# A nanobody against a Chloroflexota UspA domain-containing protein

The target was a UspA domain-containing protein from a Chloroflexota bacterium.

Target sequence: MWVALVDGTINDSLIIKTAQGFIKNKEPLRLLYVIEVSRKFPVDKEIPELTQIAEKYLDRLEEDGKFHVNADIVQSRSVKSALIALSKEDDVEGIILGENALSDAYPQEFSQIIKNVQCNIIFCNTYANNQKENK

Starting nanobody, numbered sequentially along the chain: QVQLQESGGGLVQPGGSLRLSCAASGSVSSDNVMGWYRQTPGNQRELVATIKSDGTTKYADSLKGRFTISRENAENTVYLQMNSLKPEDTAIYYCKYDQLRGPTILRRYWGQGTQVTVSS

In silico complex, binder last:
């Protein structure tokens, strides 16, 4: 199964559209939503305001007629750590994300992900899409 | 990861009964909500019934008295007993799993659906 990494921003539309191309038959669209937790706090600190934002976003996606949205809302120190952990699940064939989901890309950060990820990765070019919409 | 296995759908005549089941497997939390929703072509999914792990139930107002949700605690399986079925009950019935609390993961998953058809 393919998983779309989303953050609740406009960038998600391209990522979701791309992920829909990998849905076989009537399989649910699977999403990962990451809440990054500052190292000042335990990673399992309850953050109801951010959780509520994520849940409302997922509700809107389902209302827009994108039935069968399966989602994990995960608290993690980083998107990279959450991505690597997801890639180790047996049923995950690949993960679809925007290049902006990782910090402004230094090549060594990209290399770390490839070395540790245990599934396929598709990067959507969300930068070009954002430039068009900002005009 | 949580997997949902639905069964029990089919073709039934008006006035008949069916029992749907949905088994959750994998990393199933002890504190969850499972339930049933249904959908006809071109329409939004609608609530049928939910049941919390503590046994608390909720039903759509229009379906009270005809449908009963129950669960087997040890097996993470929920059942929907559907009685006095009408042609209007024809739909795809989806199992839903919600993990509403967890230290670092909240989950909301759907089954693949099972067809219920009520026709002469």

Nothing was measured in the lab: all structures were computed, and each effect was judged by how the predicted interface scored.

## R108V

The binder's R108, in CDR3, formed salt bridges with D59 and E62 on a target helix and lay against the target's L58 and A71. It also hydrogen-bonded to the E55 backbone and paired backbone to backbone with A71.

With valine there, the mutant scored far below the starting design. It could not be placed on the target with confidence. Valine is short and uncharged, so it probably could neither reach the helix nor engage its acidic residues.

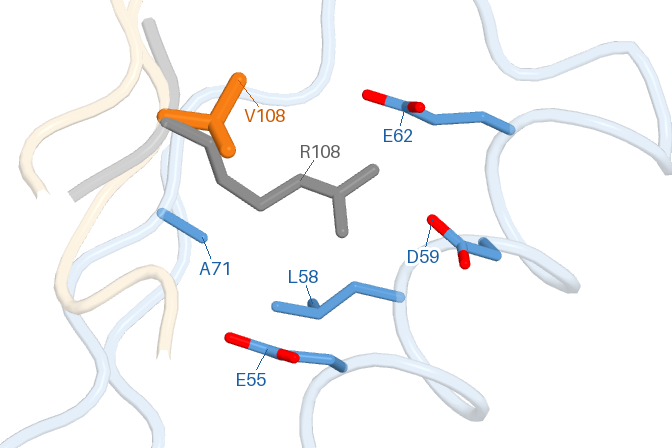
R108V laid onto the earlier pose near target E55, L58, D59, E62 and A71, with the old side chain gray, the new one orange and target residues blue. Throughout, dashed lines are the polar contacts of just the one model drawn; the discussion ignores those that don't recur across predictions.

## L106P

The binder's L106, also in CDR3, touched the target's T51 and made a backbone hydrogen bond with I73, on a target strand.

Predicted binding was sharply reduced, and no reliable pose emerged. Proline lacks a backbone NH and restricts the shape of the chain, so it likely disrupted pairing with that strand.

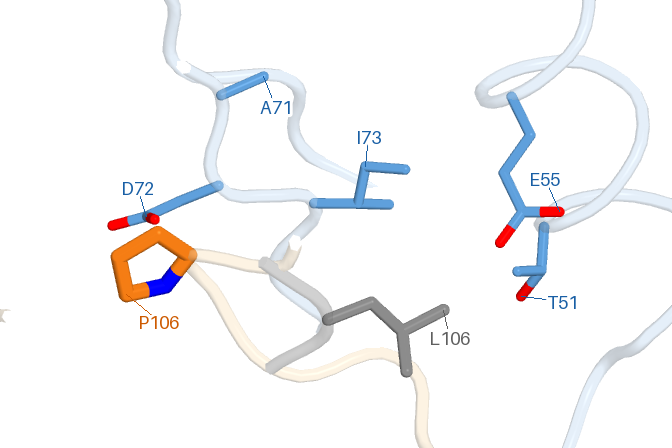
L106P laid onto the earlier pose, with target T51, E55, A71, D72 and I73.

## R108N

This swap put asparagine in place of the binder arginine that bridged the target's D59 and E62 and rested against L58 and A71.

The modelled interaction got much weaker, again without a trustworthy pose. Asparagine can form hydrogen bonds, but like valine it is short and neutral. The two results suggest that the position needs length, positive charge or both.

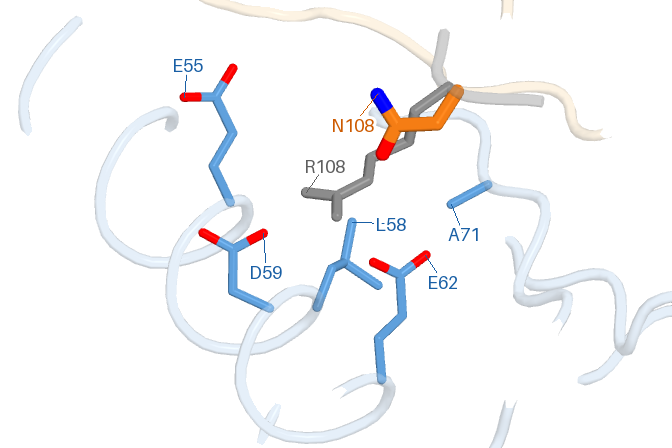
R108N laid onto the earlier pose, with target E55, L58, D59, E62 and A71.

## I105N

In the starting design, the binder's CDR3 residue I105 lay against the target's D72 and V74.

The mutant scored above the start and became the best design so far. N105 kept the V74 contact and hydrogen-bonded to the backbone of the target's Q75. Next door, the binder's T104 lost its own backbone bond to Q75 and traded the target's V43 for E46, while the binder's Q1 picked up the target's M1 and D91. A polar side chain able to bond to the strand may have suited this spot better than a purely hydrophobic one.

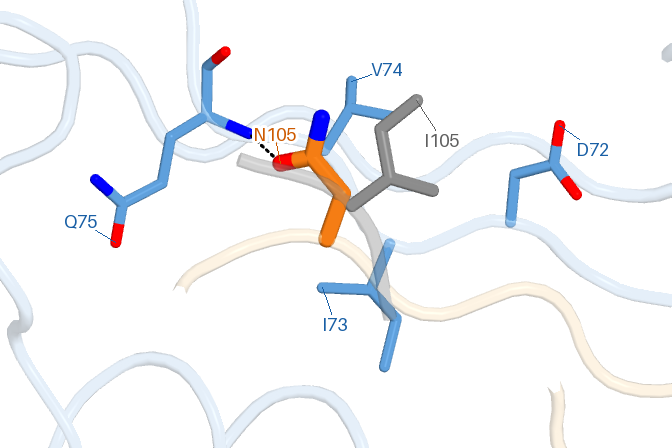
I105N, with target D72, I73, V74 and Q75.

## Y109G

In the design carrying I105N, the binder's Y109, at the end of CDR3, rested against the target's R30 and N70.

Glycine reduced predicted binding. The pose shifted and G109 only grazed the target's V69 and N70. The binder's Q1 lost the target's M1 and D91, although its T104 regained the backbone bond to Q75. Removing the ring probably cost contact area and loosened the loop.

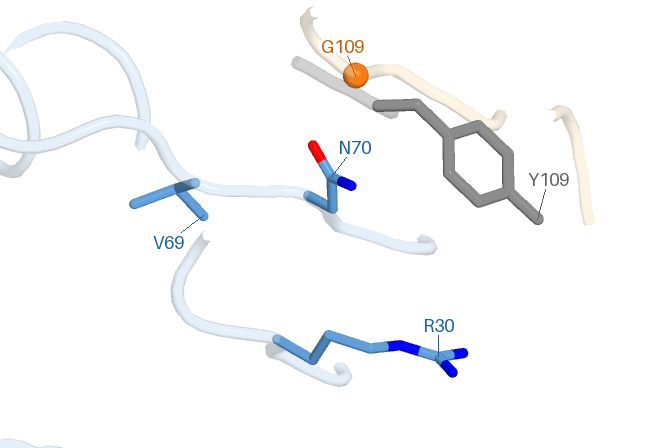
Y109G, with target R30, V69 and N70.

## T104P

The binder's T104, in CDR3, touched the target's loop residues D44 and E46 and its strand residue Q75.

This mutant scored far below the best design so far, and its position on the target was uncertain. As at position 106, proline may have forced a backbone shape that could not run alongside the target strand.

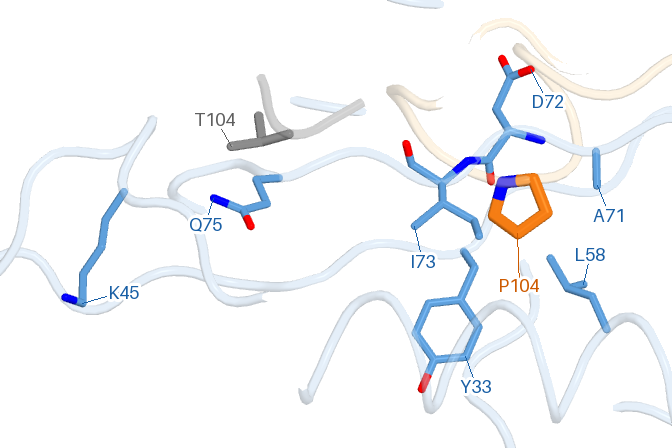
T104P laid onto the earlier pose, with target Y33, K45, L58, A71, D72, I73 and Q75.

## R107S

The binder's R107, in CDR3, formed salt bridges with the target's D72 and E89, but also sat close to the like charge of the target's R30.

Predicted binding was essentially unchanged, and the swap was not kept. S107 hydrogen-bonded to D72, as did the binder's Y109, while a few contacts elsewhere came and went. The salt bridges appeared dispensable, perhaps because new hydrogen bonds and relief from repulsion by R30 offset their loss.

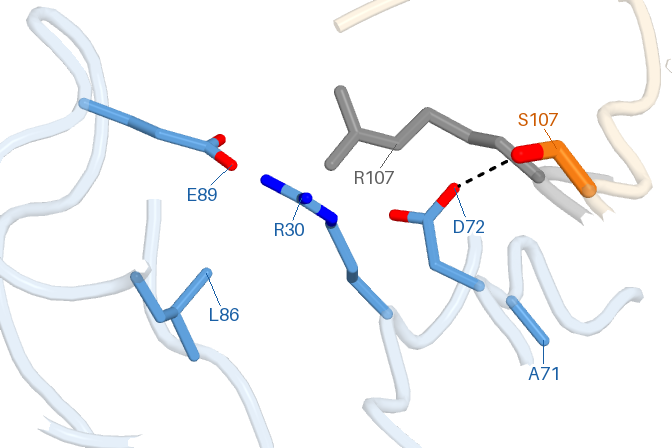
R107S, with target R30, A71, D72, L86 and E89.

## L100R and T104N

Two CDR3 swaps were made together. The binder's L100 had no lasting contact with the target, while its T104 touched the target's D44, E46 and Q75.

The modelled interaction got stronger, and both swaps joined I105N in the best design so far. N104 lay against D44 and restored the backbone bond with Q75, whereas R100 stayed clear of the target. In the binder's framework, Q39 and R45 engaged the target's E63, R45 gave up E62 and H68, and W110 bonded to H68 through the backbone. Better strand pairing is a plausible explanation, but neither swap was tested alone, so the credit cannot be divided.

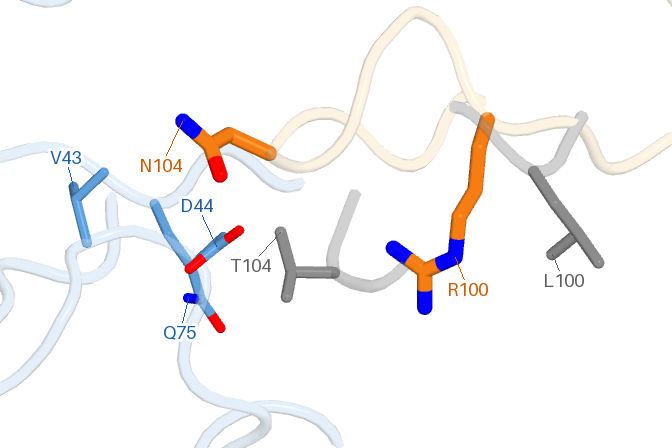
T104N and L100R, with the old binder laid onto the new pose and target V43, D44 and Q75 drawn.

## R107L

Leucine replaced the binder's R107, which still made salt bridges with the target's D72 and E89.

The result scored far below the best design so far. L107 touched D72 without forming a polar bond. The binder's N104 lost the target's D44, and its R45 moved from the target's E63 back to E62. Since serine had been tolerated, lost charge alone seems an unlikely cause. More probably, a hydrophobic side chain fitted poorly among these charged residues.

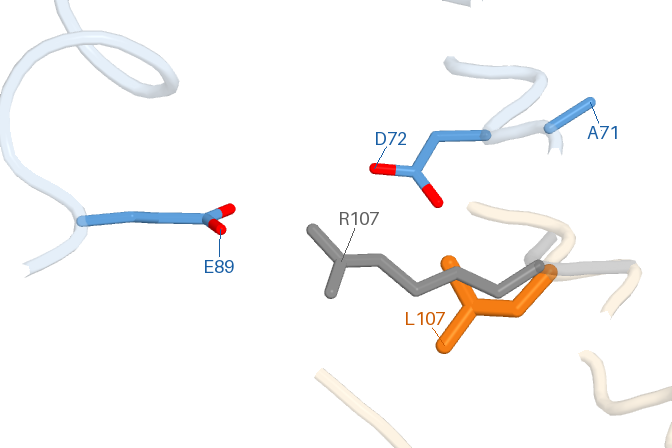
R107L, with target A71, D72 and E89.

## Y109P

Here proline took the place of the binder's Y109, which lay against the target's R30 and N70.

Predicted binding fell steeply, and the complex had no dependable pose. Beyond removing the ring, proline probably distorted the chain between the binder's R108 and W110, both of which made backbone hydrogen bonds to the target.

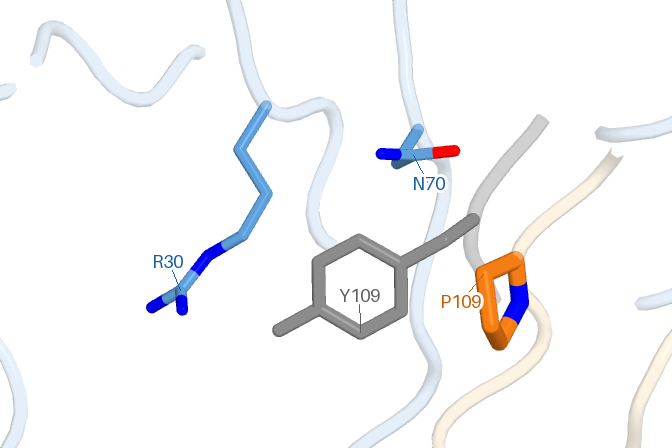
Y109P, with target R30 and N70.

## P103S

The binder's P103, in CDR3, rested against D44 in a target loop.

With serine, the modelled interaction became much weaker. The pose shifted and S103 touched the target's E46 instead. The binder's N105 lost the target's V74, and its Q39 and R45 lost E63. The proline may have held CDR3 in a useful shape that the more flexible serine did not maintain.

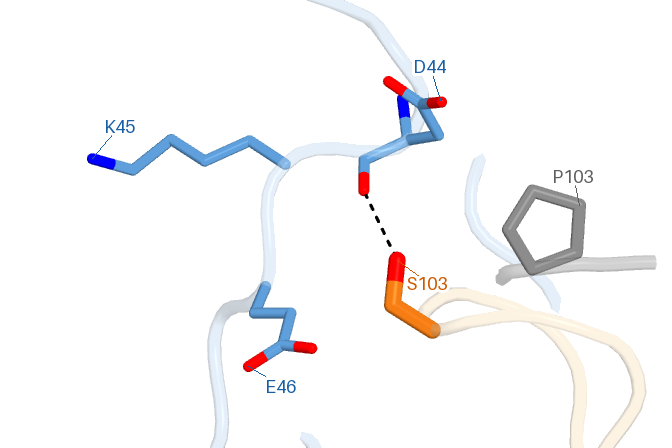
P103S, with the old binder laid onto the new pose and target D44, K45 and E46 drawn.

## N104D

The binder's N104 touched the target's D44 and paired with the backbone of Q75. Aspartate has nearly the same shape but carries a negative charge.

The mutant scored far below the best design so far. It adopted a different pose, in which D104 formed a salt bridge with the target's R39 and backbone bonds with S76 and R77. Repulsion from D44 likely disfavored the earlier arrangement, and the new salt bridge did not compensate.

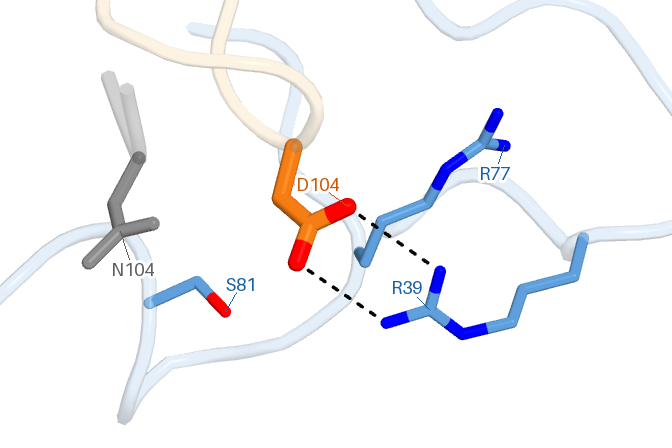
N104D, with the old binder laid onto the new pose and target R39, R77 and S81 drawn.

## L106D and Y109D

This mutant placed two aspartates in CDR3. The binder's L106 had touched the target's I73 and paired with its backbone, and the binder's Y109 had lain against the target's R30 and N70.

Together they greatly reduced predicted binding. Yet D106 kept both interactions with I73, and D109 touched N70 and gained a salt bridge with R30. The binder's Q39 and R45 lost the target's E63. Added negative charge may have been unwelcome on this largely acidic surface, and the tyrosine ring was gone too, but the effects of the two swaps could not be separated.

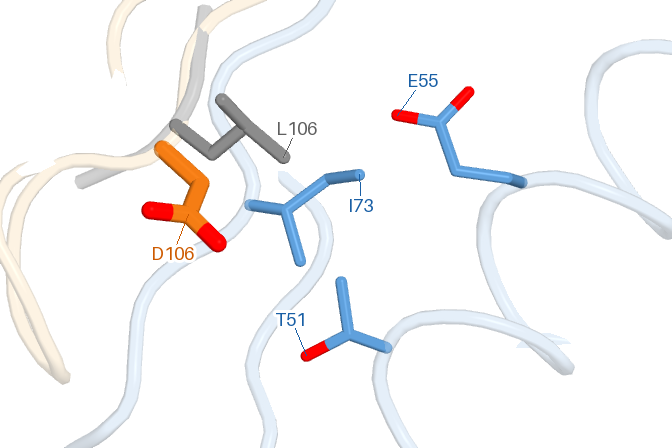
L106D, with target T51, E55 and I73.

## Y109M

Methionine, long and flexible, replaced the binder tyrosine that touched the target's R30 and N70.

The modelled interaction weakened. M109 kept N70 but not R30, and the binder's Q1 lost the target's M1 and R30. A salt bridge returned between the binder's R45 and the target's E62, without making up the difference. A flat aromatic ring probably lies against an arginine better than methionine does.

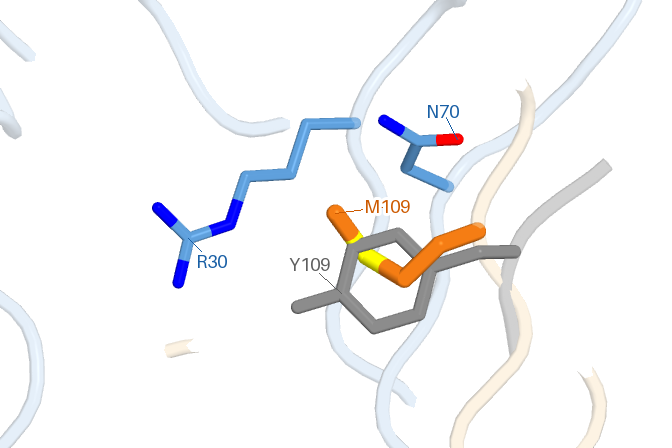
Y109M, with target R30 and N70.

## Y109L

Leucine, a branched hydrophobic residue, was next substituted for the binder's Y109 beside the target's R30 and N70.

It too scored below the best design so far. L109 touched only N70, and the binder's Q1 again lost the target's M1 and R30. Hydrophobic bulk did not seem to be enough here, which points to the tyrosine's ring, its hydroxyl or both.

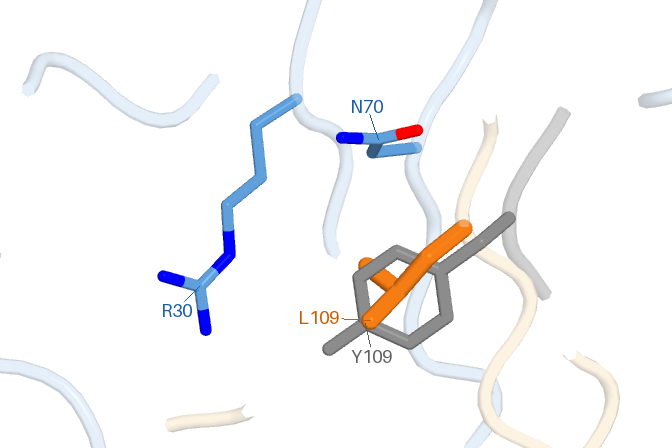
Y109L, with target R30 and N70.

## R107Q

Glutamine replaced the binder's R107, which lay against the target's D72 and formed salt bridges with D72 and E89.

Predicted binding improved, and the swap was carried forward. Q107 still touched D72, though both salt bridges were gone. The binder's R45 switched from the target's E63 to a salt bridge with E62, and the binder's Y94 met the target's H68. Those changes also accompanied R107L, so the contacts do not explain the gain. One reading that fits serine, leucine and glutamine is that this spot favors a polar side chain but needs no positive charge so near the target's R30.

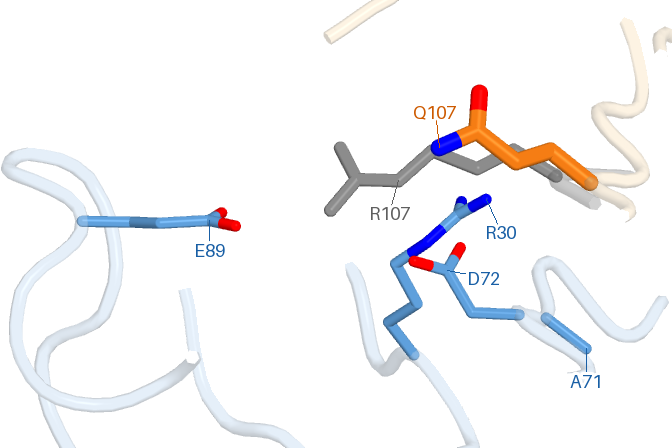
R107Q, with target R30, A71, D72 and E89.

## P103N

In the design now carrying R107Q, asparagine replaced the binder's P103 next to the target's D44.

The mutant scored below the best design so far. N103 kept the D44 contact, but farther along the binder, R108 lost the target's N70, Y109 no longer lay against R30, and W110 no longer lay against E62. As with serine, these distant losses suggest that proline helped to shape the loop.

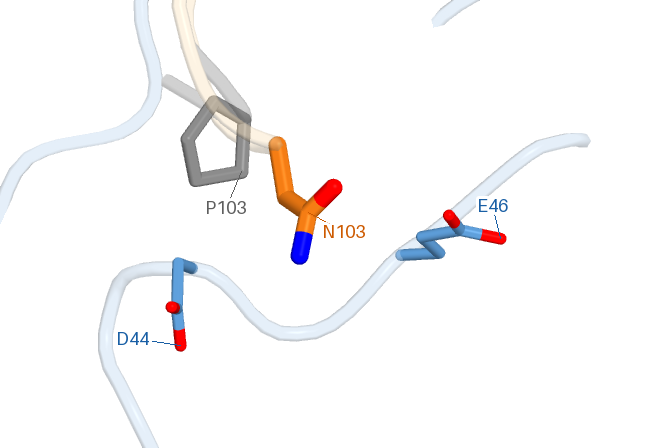
P103N, with target D44 and E46.

## The final design

The best design overall carried L100R, T104N, I105N and R107Q. It scored far above the starting nanobody, and its interface was predicted with confidence.

Final sequence: QVQLQESGGGLVQPGGSLRLSCAASGSVSSDNVMGWYRQTPGNQRELVATIKSDGTTKYADSLKGRFTISRENAENTVYLQMNSLKPEDTAIYYCKYDQRRGPNNLQRYWGQGTQVTVSS

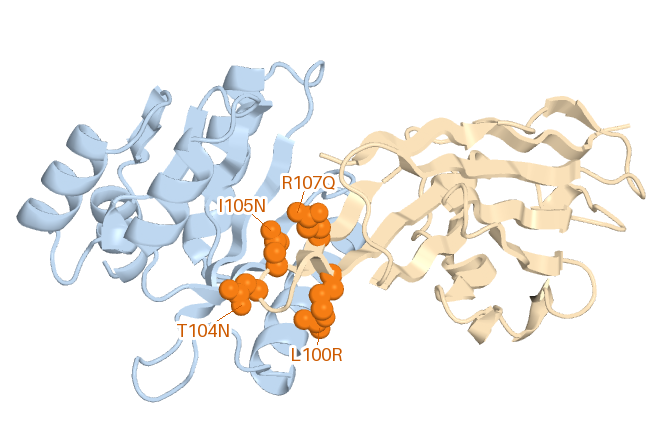
The final complex, with the target pale blue, the binder pale orange and the side chains that differ from the start shown as orange spheres.

## What this target wants from a binder

The predictions favor a CDR3 that runs along a target strand, with binder positions 104, 106 and 108 making backbone hydrogen bonds to the target's Q75, I73 and A71. The binder's R108 appears central, reaching the target's acidic E55, D59 and E62. In the binder's framework, R45 and W110 also engage the target's E62, while Y94 and W110 rest against its H68.

Elsewhere in CDR3, the models prefer proline at 103 and tyrosine at 109, the latter against the target's R30. The binder's L106, against the target's T51, was never bettered. Neutral polar side chains suit 104, 105 and 107, with two caveats: N104 arrived together with R100, and N105 showed no steady contact in the final model.

The predictions argue against proline at binder positions 104, 106 and 109, short neutral residues at 108, leucine at 107 and non-aromatic replacements at 109. They also disfavor aspartate at 104, or at 106 and 109 together, even where it creates a new salt bridge.